Nanobody edits against the YozE SAM-like domain-containing protein

The surface covered by the binder belongs to a bacterial YozE SAM-like domain-containing protein. It is a mostly helical patch of exposed aromatic and aliphatic side chains, edged by a polar loop and marked by one acidic and one basic helix residue.

Target sequence: MTFYNFIMGFQNDNTPFGILAEHVSEDKAFPRLEERHQVIRAYVMSNYTDHQLIETTNRAISLYMAN

The binder is a nanobody of 126 residues, and the trials begin from this design.

Starting design: QVQLVESGGGLVQAGGSLRLSCAVSGRTSSDDVFGWFRQAPGKEREFVATILPKHGITLYADSVKGRFTISRDTAKNMVFLQMNSLKIEDTALYYCAVIDPSNSYYFDDPNEFEYWGQGTQVTVSS

This is the structural model for those sequences.
């Protein structure tokens, strides 16, 4: 399962993960086929400036890696 | 507004199994996240397992992966922890906890959980 498909499972939730899912869905450059968490983290660290979104991504990666 | 009551603890030999139960009463939501935590004498409370029933997601501490299984029975309003292949180091007071995830994403951090049960003792002997 790609990270994109994992986080889209939270789309429309009224939660920090739902906010991240919406932002990622609107990001045309997001690596949607990527399964490697290191690549996802590097992309977000380089392309996102909102520290809350970055923190939420790190937590989402933890959930993704555990499942 | 939410009450949690654990049961099923006891004395068991190493290698044995126990099933812990958590009866949930009061206001709950389909979004609620449930966890099991434990505290051994002289140690801080530690994460054991969490379930996000809405998303079908479970999390386990590395020390219990493959041995413990968390599950949710929404119809009975119960949360379970099936503990197999028990080890002496699993000896602890086990707590059930719940959080509304609206403002949280640290589902393995006991400080994030809002409501707690009183705990049930699990003692594993050699």

On the target, Phe6, Phe10, Phe17 and Leu63 supply most of the grease, with Pro16 beside them. Asp13, Asn14 and Thr15 form the polar loop, Asn67 lies in another loop, and Glu55 and Arg59 carry the helix charges. Every structure and binding outcome here is computed by a structure prediction model that scores the interface; none is measured. The starting design has no reliable predicted placement on the target. Each trial edits the running best, and its edits are carried forward only if predicted binding improves.

Looking at Thr58His in CDR2, the predicted binding verdict is neutral, and the running best stays as it is. The edit exchanges a small hydroxyl side chain for a larger ring. Neither version is placed reliably on the target, so contacts cannot explain the result.

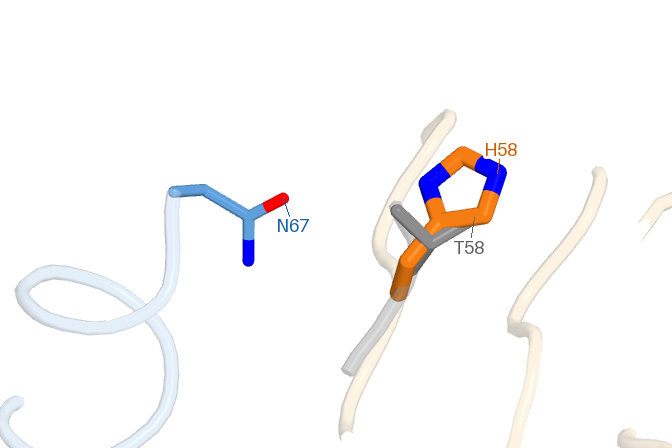
Close-up of Thr58His, with the old side chain gray, the new one orange and the target's Asn67 blue. In every panel, a dashed line is a polar contact in that particular model; the description keeps to bonds found in a majority of the models.

The next trial joins Leu59Phe in CDR2 to Ser104Leu and Phe107Trp in CDR3. The binding call is weakened relative to the running best, as a prediction, so all three are dropped. Together they add bulk and grease, but with no dependable pose before or after, the contacts do not show which edit matters.

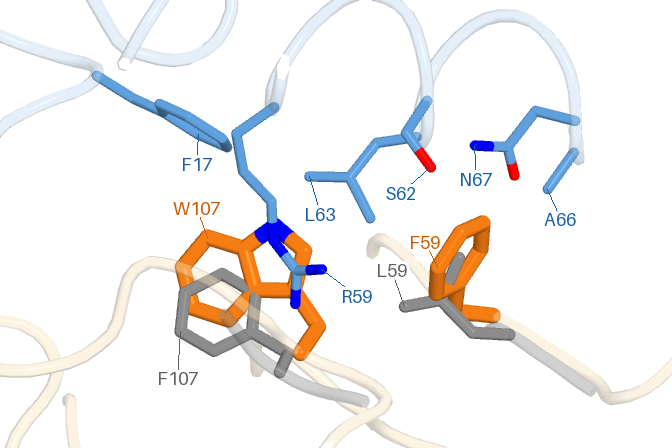
Close-up of Leu59Phe and Phe107Trp, with the target's Phe17, Arg59, Ser62, Leu63, Ala66 and Asn67.

Per the model, Tyr105Asp + Tyr106Phe + Phe107Leu, all in CDR3, probably lowers affinity for the target, and the running best stands. The set removes two aromatic rings and one hydroxyl and adds a negative charge. Losing aromatic surface may hurt against a greasy target, but no trusted contacts back this up.

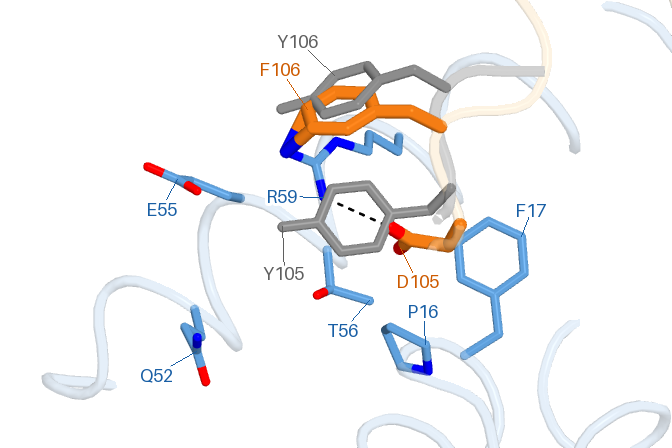
Close-up of Tyr105Asp and Tyr106Phe, with the target's Pro16, Phe17, Gln52, Glu55, Thr56 and Arg59.

As for Ser102Asn in CDR3, the binder ends up binding worse in the prediction, and the edit is not kept. It stands alone, so the loss belongs to this change: a small hydroxyl side chain becomes a larger amide. The cause stays open, since neither version has a dependable pose.

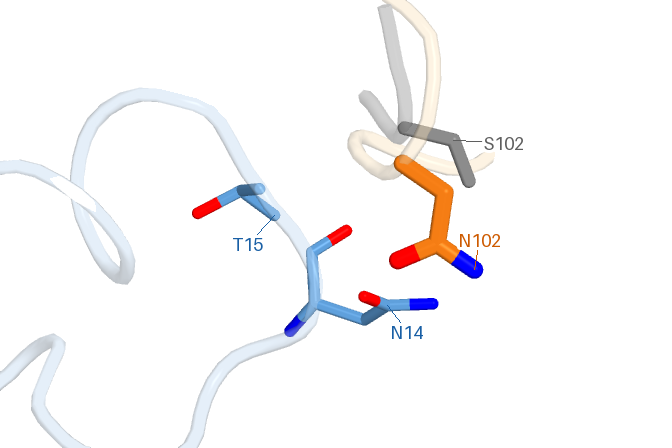
Close-up of Ser102Asn, with the target's Asn14 and Thr15.

In our computational screen, Tyr105Gln + Tyr106Phe + Asp108Ser in CDR3 is predicted to weaken binding, and the running best is unchanged. The edits trade a ring for an amide, remove a hydroxyl and erase a negative charge. The poses are too uncertain to divide the blame.

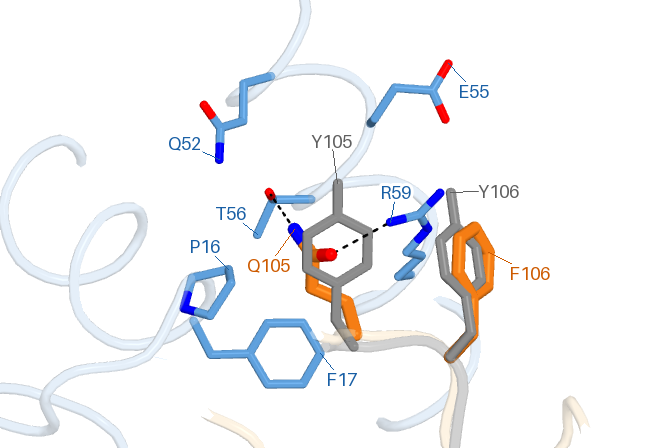
Close-up of Tyr105Gln and Tyr106Phe, with the target's Pro16, Phe17, Gln52, Glu55, Thr56 and Arg59.

Looking at Leu59Tyr in CDR2 with Ser102Thr and Ser104Lys in CDR3, the predicted binding verdict is unfavorable, and none is carried forward. The set brings in a polar ring, a slightly larger hydroxyl residue and a positive charge. Again, no reliable contacts separate their effects.

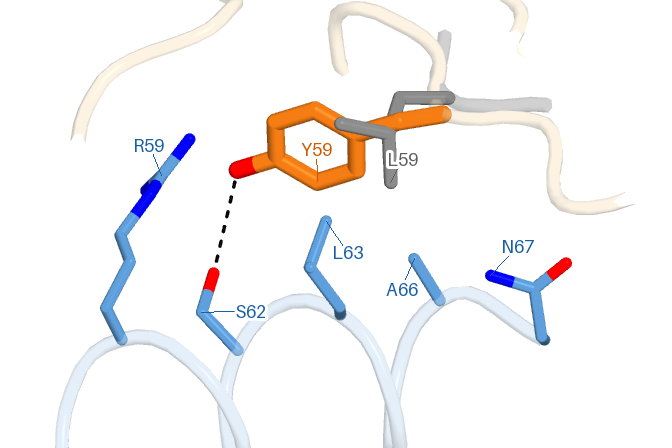
Close-up of Leu59Tyr, with the target's Arg59, Ser62, Leu63, Ala66 and Asn67.

The next trial combines Asp31Asn in CDR1 with Tyr105Gln and Glu112Tyr in CDR3. The binding call is improved relative to the running best, as a prediction, and all three are kept. The interface now has a usable pose: Gln105 rests on the target's Pro16, Phe17 and Arg59 and hydrogen-bonds to Thr56, while Asn31 grazes Asp13. Tyr112 has no steady contact. Removing the acid at 31 may ease repulsion from Asp13, but the gain belongs to the set.

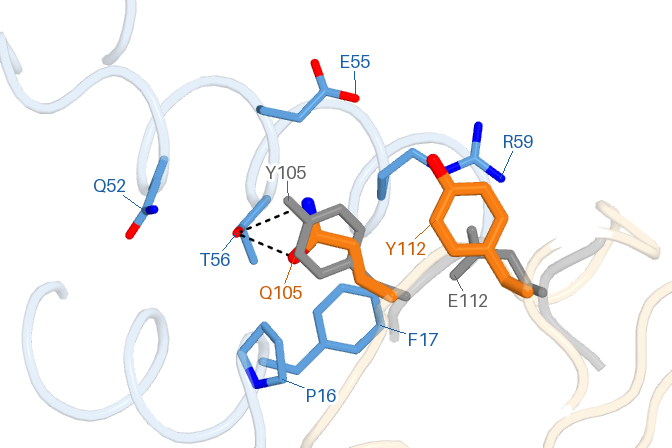
Close-up of Tyr105Gln and Glu112Tyr, with the target's Pro16, Phe17, Gln52, Glu55, Thr56 and Arg59.

Per the model, Pro101Ile in CDR3 probably lowers affinity for the target, so Pro101 stays. In the running best that proline sits against the target's Thr15; with isoleucine, the dependable pose is gone. The bulkier side chain may fit poorly beside the polar loop.

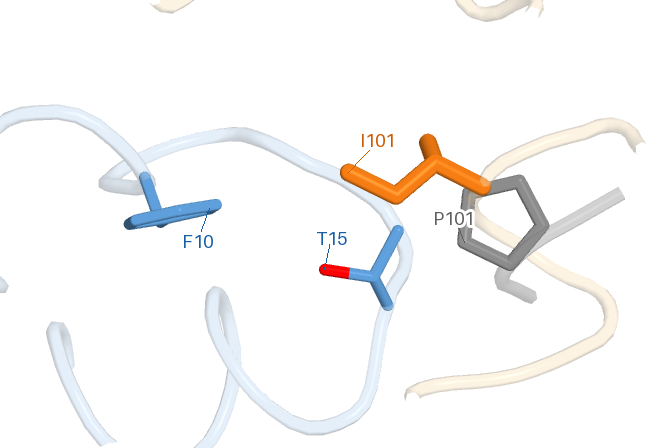
Close-up of Pro101Ile, with the target's Phe10 and Thr15.

As for Leu59Met in CDR2, the binder ends up binding about as well as before, by prediction, and the running best keeps its leucine. Both side chains lie against the target's Leu63. Swapping one greasy, flexible side chain for another plausibly preserves the same contact.

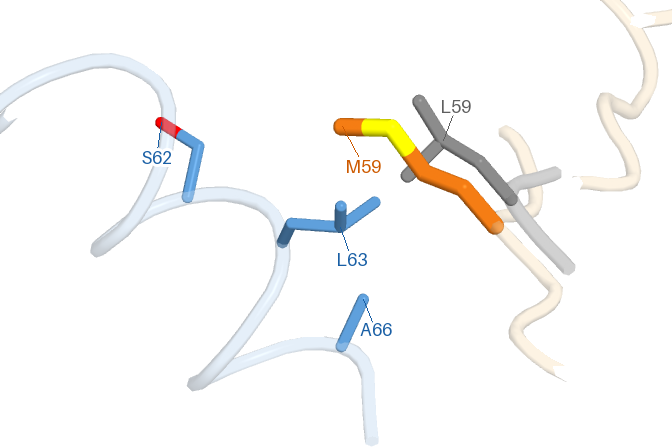
Close-up of Leu59Met, with the target's Ser62, Leu63 and Ala66.

In our computational screen, Leu52Ile in CDR2 with Pro101Gly and Glu114Asp in CDR3 is predicted to strengthen binding by a large margin, and the set becomes the running best. Ile52 leaves Phe10 and brushes Phe17 and Leu63; Gly101 lightly meets Asn14, Thr15 and Pro16. Position 114 has no steady contact in either form. Elsewhere, Asn31 reaches Thr15, Lys54 reaches Asp13 and Ser104 reaches Phe17, while Leu59 loses Leu63 and Gln105 loses Phe17 and its bond to Thr56. Smaller side chains may let the binder settle differently, though no single edit earns the credit.

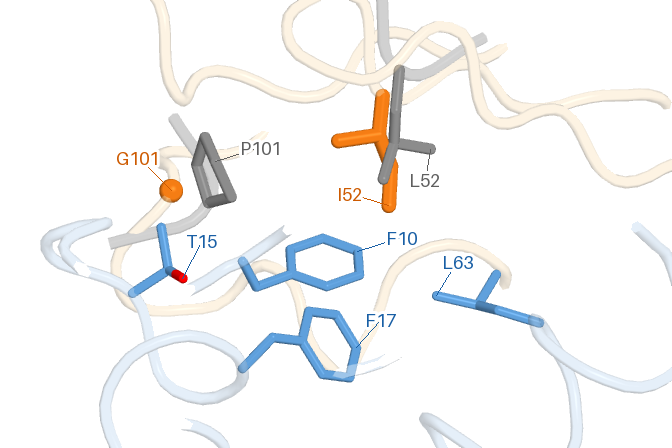
Close-up of Pro101Gly and Leu52Ile, with the target's Phe10, Thr15, Phe17 and Leu63.

Looking at Ile52Pro + Ile57Phe in CDR2 with Asp108Glu in CDR3, the predicted binding verdict is strongly unfavorable, and the edits are dropped. Before them, Ile57 covers the target's Phe6, Phe10 and Leu63, Ile52 brushes Phe17 and Leu63, and Asp108 forms a salt bridge with Arg59. Afterwards no reliable pose remains. Glutamate keeps the charge but is longer, which may spoil the fit; the shares of blame are unknown.

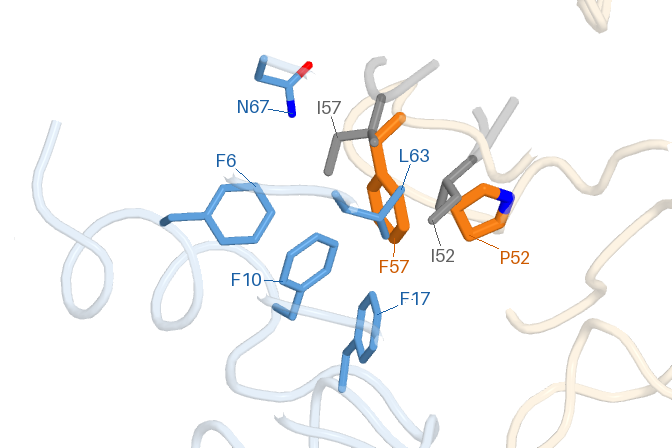
Close-up of Ile57Phe and Ile52Pro, with the target's Phe6, Phe10, Phe17, Leu63 and Asn67.

The next trial joins Ile57Gly and Thr58Lys in CDR2 to Asp108Glu in CDR3. The binding call is far weaker relative to the running best, as a prediction, and nothing is kept. Glycine has no side chain to cover Phe6, Phe10 and Leu63, a likely part of the loss. Thr58 had bonded to Asn67 through its own backbone, and Asp108 had paired with Arg59; neither contact survives in a dependable pose.

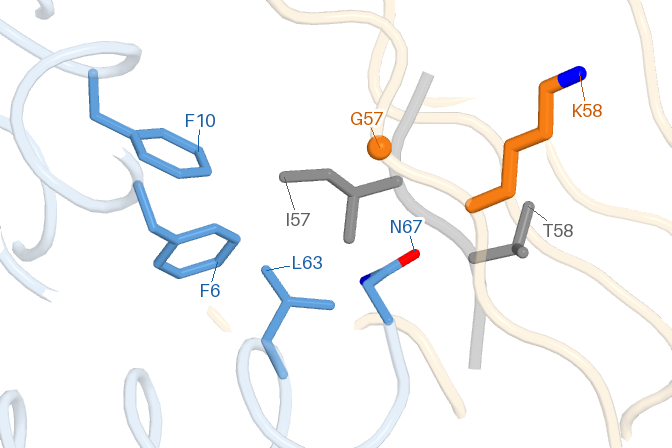
Close-up of Ile57Gly and Thr58Lys, with the target's Phe6, Phe10, Leu63 and Asn67.

Per the model, Gln105Trp + Phe107Trp + Asp108Glu, all in CDR3, probably lowers affinity for the target by a large margin, and the running best stands. Gln105 had rested on Pro16 and Arg59, with a backbone hydrogen bond to Arg59; Phe107 had covered Phe17, Arg59 and Leu63; Asp108 had paired with Arg59. The new pose is unreliable. Two bulky indoles may crowd this patch, but the trial does not isolate them.

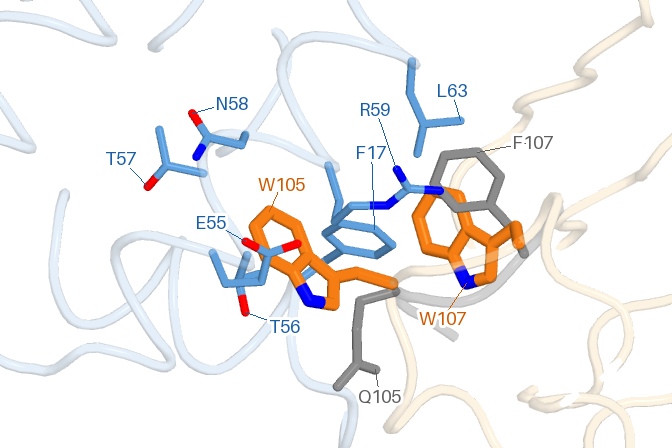
Close-up of Gln105Trp and Phe107Trp, the variant laid onto the earlier design's pose, with the target's Phe17, Glu55, Thr56, Thr57, Asn58, Arg59 and Leu63.

As for Asn31Ser in CDR1 with Gln105Tyr and Tyr112Glu in CDR3, the binder ends up binding far worse in the prediction, and the edits are left out. Two of them restore starting residues. Asn31 had touched Thr15 and Gln105 had met Pro16 and Arg59, whereas Tyr112 had no steady contact. Serine's shorter reach may cost the contact at 31, but the set cannot be divided.

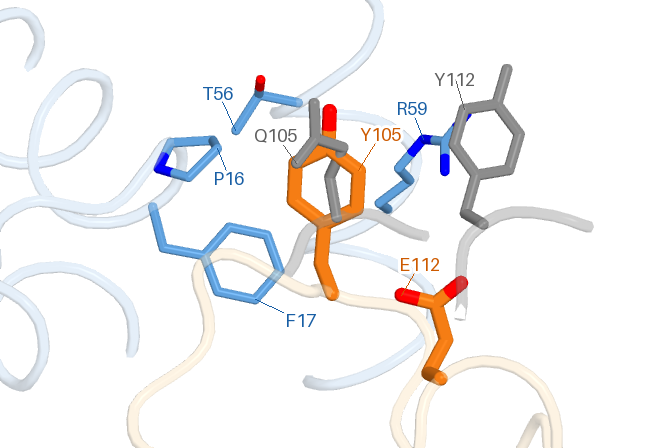
Close-up of Gln105Tyr and Tyr112Glu, with the target's Pro16, Phe17, Thr56 and Arg59.

In our computational screen, Ile99Leu in CDR3 is predicted to strengthen binding, and it joins the running best. The edit stands alone, so the gain is its own. Yet neither side chain has a steady contact with the target, so the contacts do not explain it. An effect within the binder is possible, but unproven.

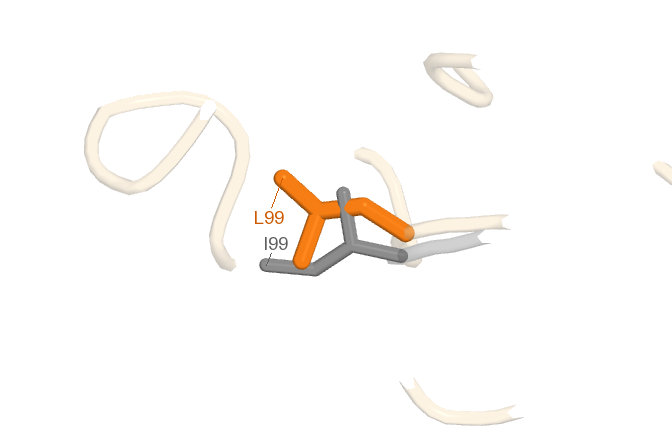
Close-up of Ile99Leu, with no target residue close enough to be drawn.

Looking at Asn103Gly in CDR3, the predicted binding verdict is strongly unfavorable, and Asn103 stays. The asparagine only grazes the target's Pro16, so that small contact hardly accounts for a large loss. Glycine makes a chain more flexible, which may unsettle the loop.

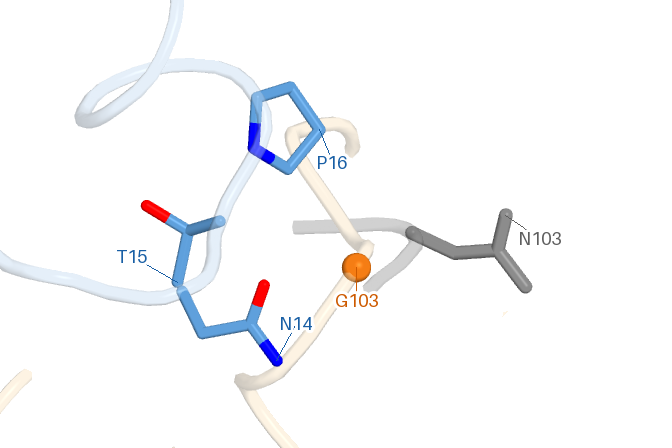
Close-up of Asn103Gly, with the target's Asn14, Thr15 and Pro16.

The next trial combines His55Phe in CDR2 with Gly101Trp and Ser102Ile in CDR3. The binding call is far weaker relative to the running best, as a prediction, and all three are dropped. His55 had sat on Phe10 and hydrogen-bonded to Asp13; phenylalanine could keep the ring but not that bond. Gly101 and Ser102 had made only light contacts near Pro16, where the larger replacements may crowd.

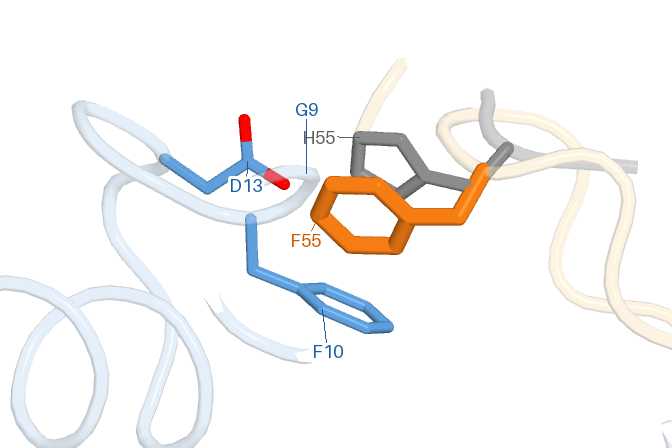
Close-up of His55Phe, the variant laid onto the earlier design's pose, with the target's Gly9, Phe10 and Asp13.

Per the model, Gly101Asn + Ser104Gln + Phe107Ile, all in CDR3, probably lowers affinity for the target by a large margin, and the running best is retained. Here a pose survives. Gln104 gains Thr15 and Pro16, keeps Phe17 and adds a backbone hydrogen bond to Arg59, and Tyr106 reaches Arg59. However, Ile107 keeps only Leu63, losing Phe17 and Arg59, and Gln105 loses Pro16 and Arg59, including its backbone bond. Asn101 has no steady contact. The lost aromatic cover may outweigh the new polar contacts.

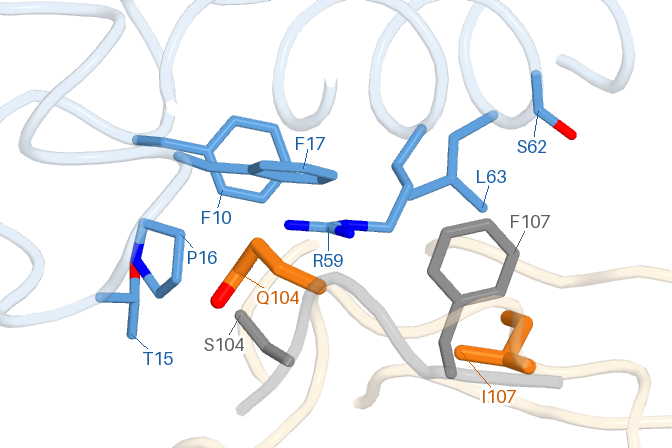
Close-up of Ser104Gln and Phe107Ile, with the target's Phe10, Thr15, Pro16, Phe17, Arg59, Ser62 and Leu63.

The overall best is therefore the design that carries Ile99Leu on top of the two earlier improving sets. Its predicted binding is far better than the start's, and its predicted pose is confident.

Final design: QVQLVESGGGLVQAGGSLRLSCAVSGRTSSNDVFGWFRQAPGKEREFVATIIPKHGITLYADSVKGRFTISRDTAKNMVFLQMNSLKIEDTALYYCAVLDGSNSQYFDDPNYFDYWGQGTQVTVSS

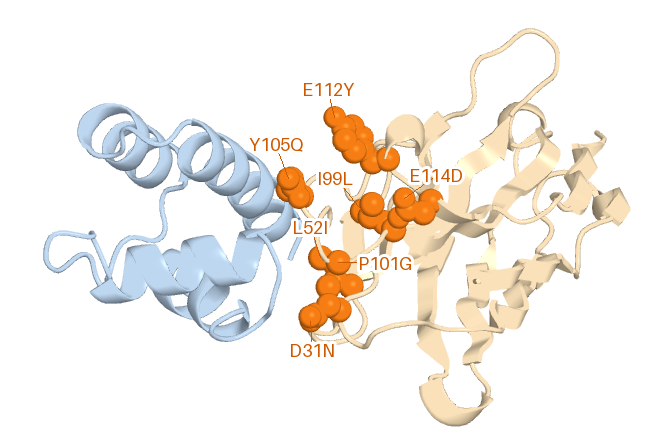
The whole final complex, with the target pale blue, the binder pale orange and the side chains that differ from the start shown as orange spheres.

For this target, the predictions favor a greasy core ringed by matched polar contacts. Binder Ile57 covers Phe6, Phe10 and Leu63, and Phe107 covers Phe17, Arg59 and Leu63. Keep a medium aliphatic at 57 and phenylalanine at 107: glycine or phenylalanine at 57, and tryptophan, leucine or isoleucine at 107, appear only in losing sets. At the charged spots, Lys54 pairs with the target's Asp13, His55 also bonds to it, and Asp108 pairs with Arg59. Keep aspartate at 108, since glutamate features in three heavily losing sets, though never alone.

Around that core, the predictions favor Asn31 against Thr15, a small Ser104 against Phe17, and Gln105 against Pro16 and Arg59. Gln105 also sits in one early losing set, so it is no guarantee by itself. Thr58 contributes a backbone bond to Asn67. Near the polar loop, small residues look safest: glycine at 101 and serine at 102, where isoleucine and asparagine respectively lose even as single edits. Asn103 is worth keeping, because glycine alone costs a great deal. Leu99 helps alone, for reasons the contacts do not reveal. Avoid bulk beside the loop and lost grease over the phenylalanines, and retest grouped edits singly before blaming any one of them.